# Reading the interface of a minibinder against an HxlR-type protein

The target, a bacterial HTH hxlR-type domain-containing protein: MTDLLHGSREVTLFDVYAADCPARDLLSLATGRWAVLVVGALQDGPLRFGALRRRLEGISAKVLTEKLREMEDGGLLDRRVDDRPLAVHYELTPLGRGLVEPLAALRAWAETSCDGARDRTGGATATGG

The starting design, a minibinder of 63 residues: NPYAGLSPEERFELSMEALHRYAGRLWRINRAENRGEISEEEAARRFARALEIYREAIREINQ

In silico complex, binder last:
Amino acid sequence: MTDLLHGSREVTLFDVYAADCPARDLLSLATGRWAVLVVGALQDGPLRFGALRRRLEGISAKVLTEKLREMEDGGLLDRRVDDRPLAVHYELTPLGRGLVEPLAALRAWAETSCDGARDRTGGATATGG
Amino acid sequence: NPYAGLSPEERFELSMEALHRYAGRLWRINRAENRGEISEEEAARRFARALEIYREAIREINQ
């Protein structure tokens, strides 16, 4: 009831007083190094585990499995089982897709704040690649 | 533009604030859909609107 304010007052979900604030938990999950790369890899559509792993160079199968589970539990992606042929794909949920653009912006900010980083990466703007 | 003249660090802080507000909107929409309070179609419209609000904020902050 106290939050009947018009749309310009969305402070209650941003309230840092709540240690278990769902918005804070979502951002903590989404801004992790591997989570950013997983979101970027999936932005163009679903991928199988192996395709994700190849795009995220240096990630172990164990770490990727754990990260995908965390992101699924957090509502950012779905694990989809197809029957013909039998296959498992990972796909961004609408919630996870909503984070594609802000995470790309954070990555771009990080790149401009690190002098010379762009020269070393050859201007790569894609995930993990 | 109330964001004119800000340092890059100040713009980053405000962009993080905008992101946090956006995440809150996304969370509420997702929860409402999961609880059956809104349809998938209505959730999609609200996700799109939330993104528009976020984009406007980022544009103003980083102009």

The site is largely helical and nonpolar, including target P22 and L27 and a stretch from P94 to W109, within which E101 offers a negative charge. Helix 1 of the binder makes most of the contacts, and helix 2 adds F47, Y54 and R55.

All structures and binding outcomes here are computational estimates, and none has been measured. Each candidate carries one or more swaps and is compared with the template, the best design so far.

## Helix 1 and its surroundings

Q: Binder G24 only grazes target A23, and binder L51 only grazes target E101. What does G24Q+L51E do?

A: It is predicted to impair binding severely, and no reliable pose emerges. Glutamine may need room that glycine does not, and glutamate may repel target E101, but the two effects cannot be separated.

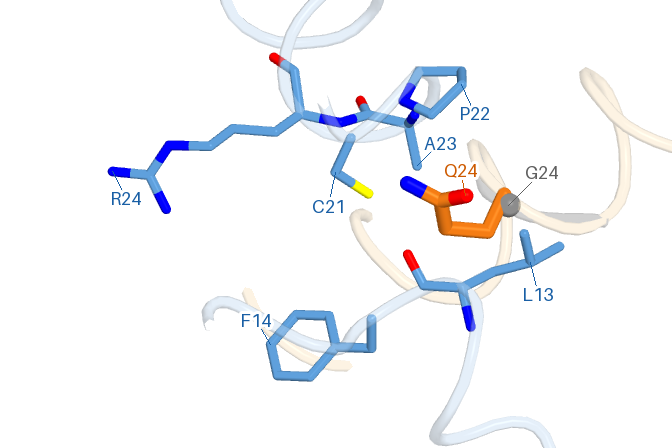
G24Q is laid onto the template's pose near target P22, A23 and R24, with the old side chain gray, the new one orange and target residues blue. Throughout, dashed lines are the polar contacts of just the one model drawn; a bond that most other predictions lack is treated as absent in the text.

Q: Binder L19 lies against target L27 and P102. How does L19M fare?

A: The swap is expected to hurt. Methionine reaches the same partners, but the pose shifts and binder H20 leaves target F14. Branched leucine may fit this space better than a longer, more flexible chain.

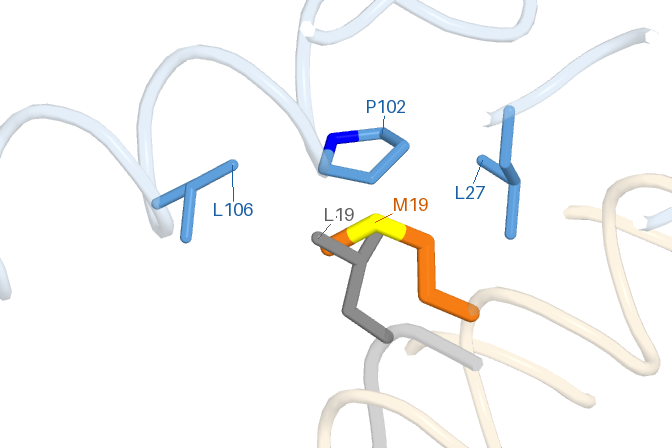
L19M is shown with target L27, P102 and L106.

Q: Binder H20 touches target F14 and L27. Binder Y22 rests on target G98 and P102 and hydrogen-bonds to the G98 backbone. What follows from H20M+Y22Q?

A: Affinity is expected to fall sharply. The binder cannot be placed with confidence, so its new contacts are unknown. Losing the tyrosine's ring and hydroxyl is a plausible cause, though H20M may contribute.

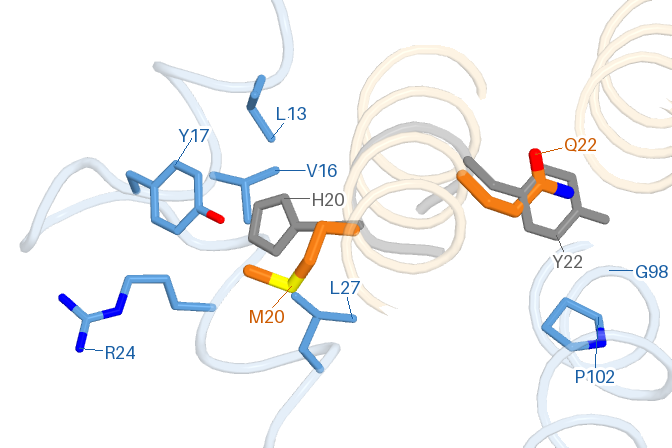
H20M+Y22Q is shown with target residues including R24, L27, G98 and P102.

Q: Neither binder R31, on helix 1, nor N62, on helix 2, keeps in contact with the target. What about R31Q+N62Y?

A: This pair is predicted to improve binding, and the candidate becomes the template. Neither new residue makes a lasting contact, while the pose shifts and binder H20 loses target F14. The contacts do not explain the gain.

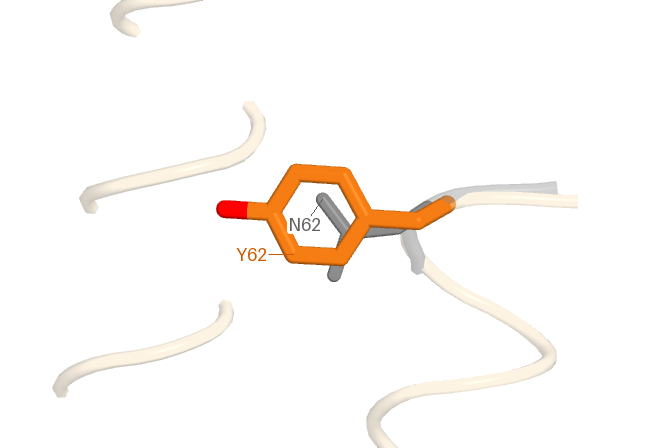
N62Y is shown with the old binder laid onto the new pose and no target residue close enough to draw.

## The middle of helix 1

Q: Binder S15 has no steady partner, and binder A23 sits against target L27. What is the effect of S15Y+A23V?

A: The candidate is expected to reduce affinity. In a shifted pose, the tyrosine meets target A105 and the valine trades target L27 for target A23 and L26. Binder W27 gains target L26, and binder F47 loses target L95. Added bulk may displace the helix, so new contacts need not mean a better fit.

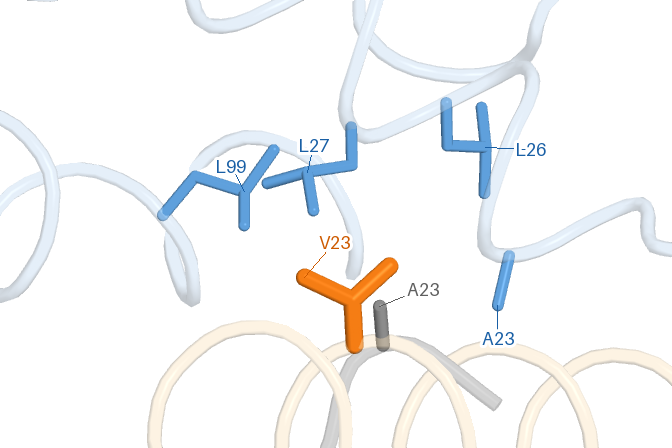
A23V is shown with target A23, L26, L27 and L99.

Q: In the template, binder H20 touches target L27. What happens with H20K?

A: It is predicted to impair binding. Lysine keeps target L27 and reaches target V11, but the binder moves and its F47 parts from target L95. A compact ring may suit this nonpolar neighborhood better than a long, charged chain.

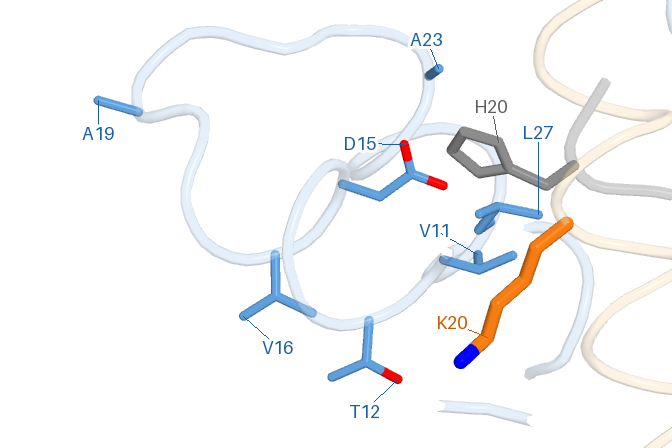
H20K is shown with target residues including V11, D15, A23 and L27.

Q: What does A23V do alone, replacing the binder alanine that lies against target L27?

A: By itself, it is expected to hurt. Valine touches target L26 and L27, and again the pose shifts. The likely lesson is that the helices approach closely here, leaving room for a methyl group but little for a branched side chain.

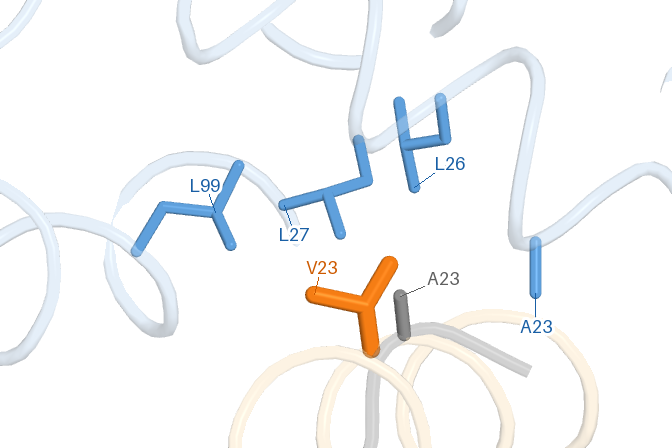
The lone A23V swap is shown among target A23, L26, L27 and L99.

Q: Binder N30 touches target L95, binder A23 touches target L27, and binder S15 has no regular contact. How does S15Y+A23V+N30D compare with the template?

A: A large loss of affinity is predicted. The pose shifts, with the tyrosine touching target L106 and hydrogen-bonding to the target P102 backbone. The valine meets target A23 and L26, and the aspartate stays on target L95. Binder H20 gains target R24 and binder W27 gains target L26, while binder R55 stops packing against target E101. Since S15Y+A23V costs less, N30D appears to add harm, perhaps by holding a charge against leucine.

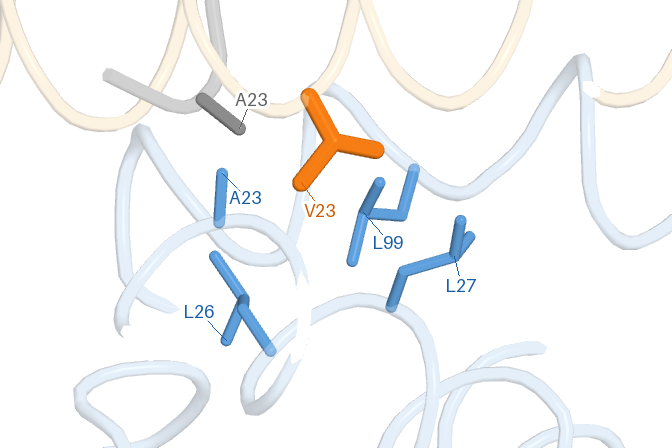
A23V from the triple swap is shown with target A23, L26, L27 and L99.

## The aromatic contacts and the binder's N-terminus

Q: Binder Y22 lies over target G98 and P102 and hydrogen-bonds to the G98 backbone. What does Y22F do?

A: It is predicted to impair binding greatly, leaving no dependable pose. Phenylalanine keeps the ring and lacks only the hydroxyl, which suggests that the backbone hydrogen bond anchors the binder. The earlier candidate containing Y22Q fits that reading.

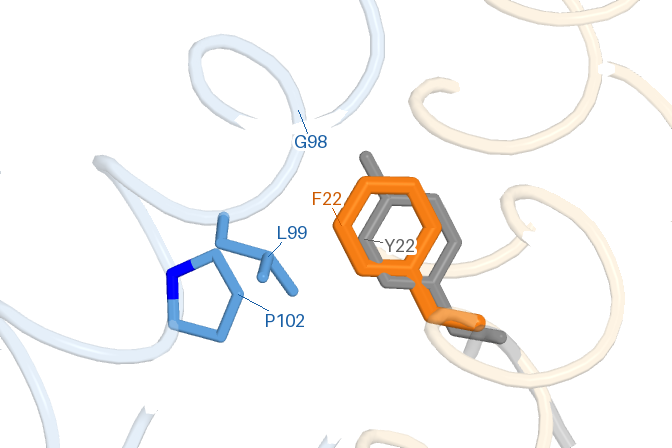
Y22F is laid onto the template's pose beside target G98, L99 and P102.

Q: Binder W27 rests against target P22. How does W27Y fare?

A: The swap is expected to hurt badly, and the binder's placement becomes uncertain. Proline packs well against aromatic faces, and tyrosine's smaller ring probably cannot cover it as tryptophan does.

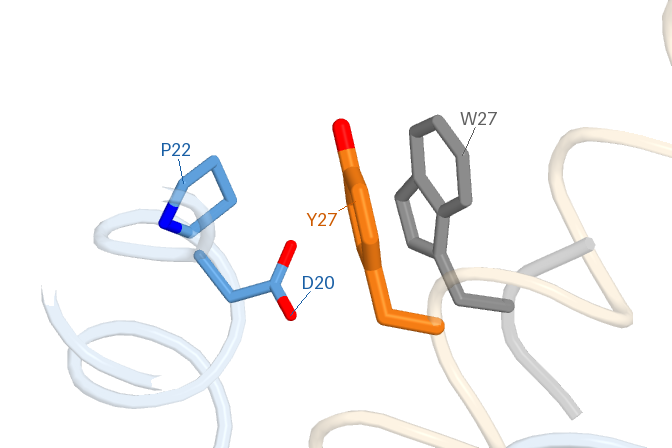
W27Y is shown with target D20 and P22.

Q: Binder F12 contacts target L106 and W109, binder L19 contacts target L27 and P102, and binder Y54 also meets that proline. What comes of F12I+L19V+Y54M?

A: Together they are expected to reduce affinity steeply. No trustworthy pose results. Removing two rings and shortening the leucine may leave gaps even though the new residues are all hydrophobic, but no single swap can be blamed.

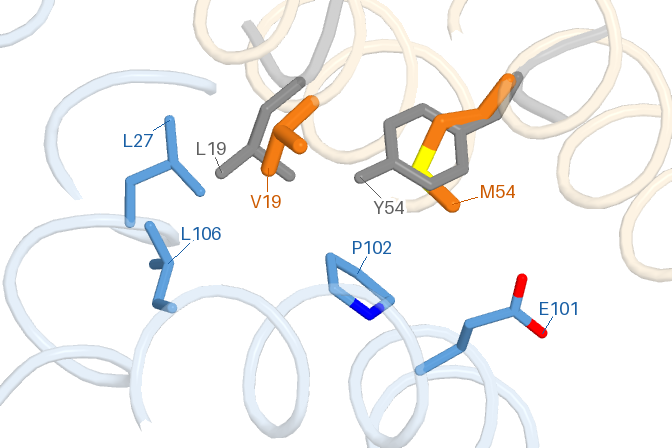
L19V+Y54M is laid onto the template's pose with target L27, E101, P102 and L106.

Q: Binder N1 lies in the N-terminal loop, without a steady target contact. What about N1G?

A: It is expected to help, and joins R31Q+N62Y in the template. Glycine has no lasting partner either, so the contacts offer no explanation.

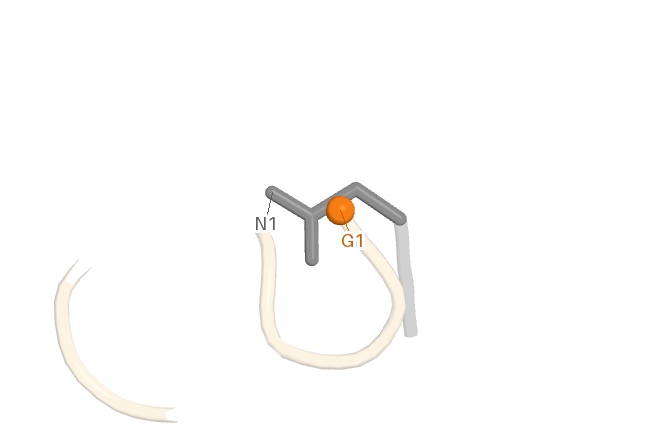
N1G is shown with no target residue near enough to draw.

Q: Binder L19 meets target L27 and P102, binder Y22 holds target G98 and P102, and binder W27 covers target P22. What does L19V+Y22N+W27V do?

A: Predicted binding is far weaker, with no convincing pose. All three side chains shrink, probably stripping away packing along with the tyrosine's hydrogen bond. This agrees with the single swaps at these positions, although each one's share here is unknown.

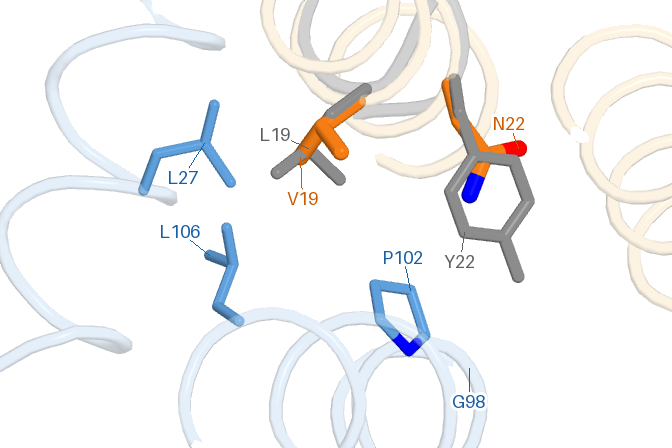
L19V+Y22N is laid onto the template's pose with target L27, G98, P102 and L106.

## The periphery and helix 2

Q: Binder E10, R11 and E33 sit on helix 1 without persistent target contacts. How does E10Q+R11K+E33F fare?

A: The combination is expected to enhance affinity, and all three swaps enter the template. The pose shifts, yet none of the new residues steadily touches the target. An indirect effect is possible, but the contacts reveal neither the cause nor the swap responsible.

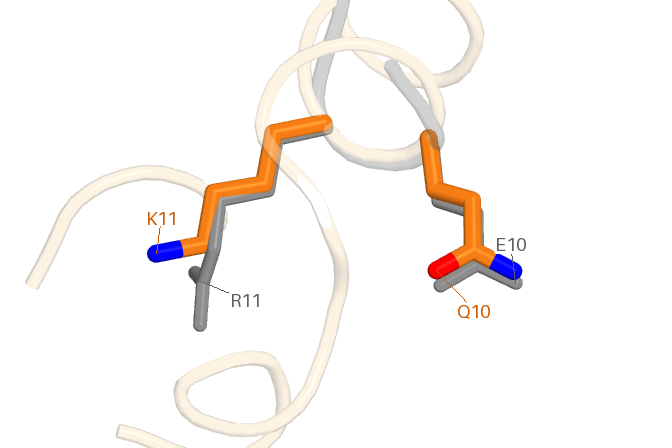
E10Q+R11K is shown with the old binder laid onto the new pose and no target residue within drawing range.

Q: Binder R25, on helix 1, has no steady partner, while L51, on helix 2, brushes target E101. What follows from R25S+L51Q?

A: It is predicted to impair binding heavily. Serine also lacks a partner and glutamine still just brushes target E101, so the contacts leave the loss unexplained. Both candidates with a polar residue at binder position 51 fare poorly, hinting that leucine supports the binder's own packing, but each includes another swap.

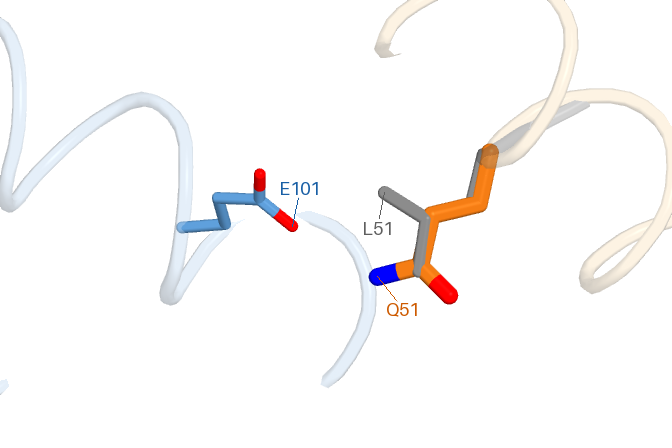
L51Q is shown near target E101, with the old binder laid onto the new pose.

Q: On helix 2, binder R46 makes no regular contact, while R55 lies against target E101 and forms a salt bridge with it. What does R46F+R55F do?

A: The pair is expected to reduce affinity greatly, and no pose can be assigned reliably. Phenylalanine cannot form the salt bridge, making R55F the likelier cause, though it is not tested alone.

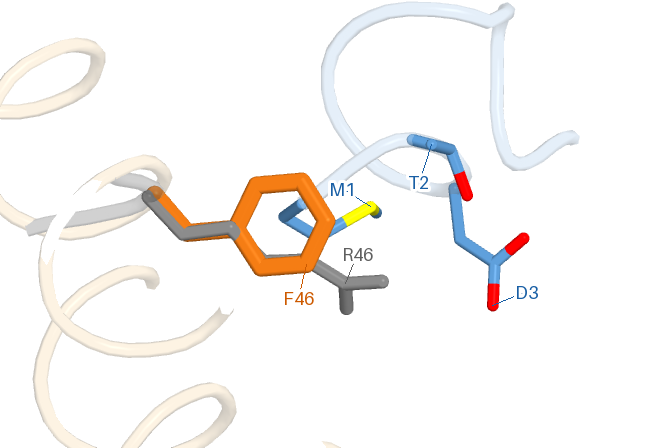
R46F is laid onto the template's pose near target M1, T2 and D3.

## The whole interface

The best design overall carries N1G+E10Q+R11K+R31Q+E33F+N62Y: GPYAGLSPEQKFELSMEALHRYAGRLWRINQAFNRGEISEEEAARRFARALEIYREAIREIYQ

It is predicted to bind far better than the starting design, with a confidently modelled interface, although none of its swapped residues steadily touches the target. Most original contacts persist. Binder R28 now forms a salt bridge with target D20, and binder A23 also touches target A23. Binder H20 has lost target F14, and binder F47 keeps target P94 but not L95.

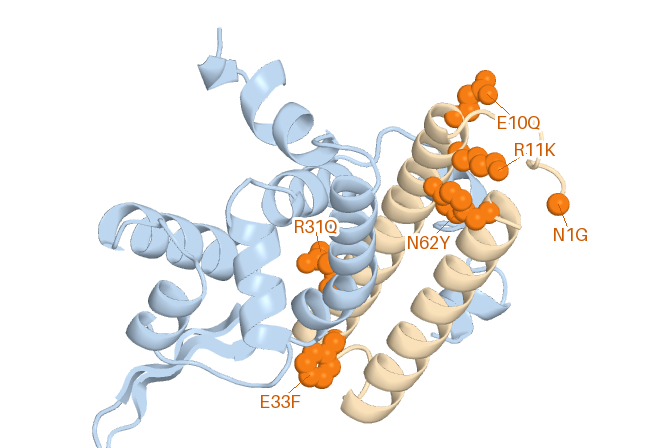
The final complex is shown with the target pale blue, the binder pale orange and side chains that differ from the start as orange spheres.

The predictions favor a closely fitted, mostly nonpolar face on helix 1. The clearest preferences are tyrosine at binder position 22, hydrogen-bonded to the target G98 backbone, and tryptophan at 27, against target P22. Around target L27, they favor leucine at binder position 19, histidine over lysine at 20, and alanine over valine at 23.

Binder F12, M16, L26, F47 and Y54 complete the packing, and arginines at 28 and 55 pair with target D20 and E101, though none of these is tested individually. The predictions argue against shrinking the aromatic anchors, removing the Y22 hydroxyl or crowding binder position 23. Less certainly, they disfavor a negative charge at binder position 30, a polar residue at 51 and loss of the positive charge at 55. The predicted gains all come from keeping the contact residues and varying positions outside them.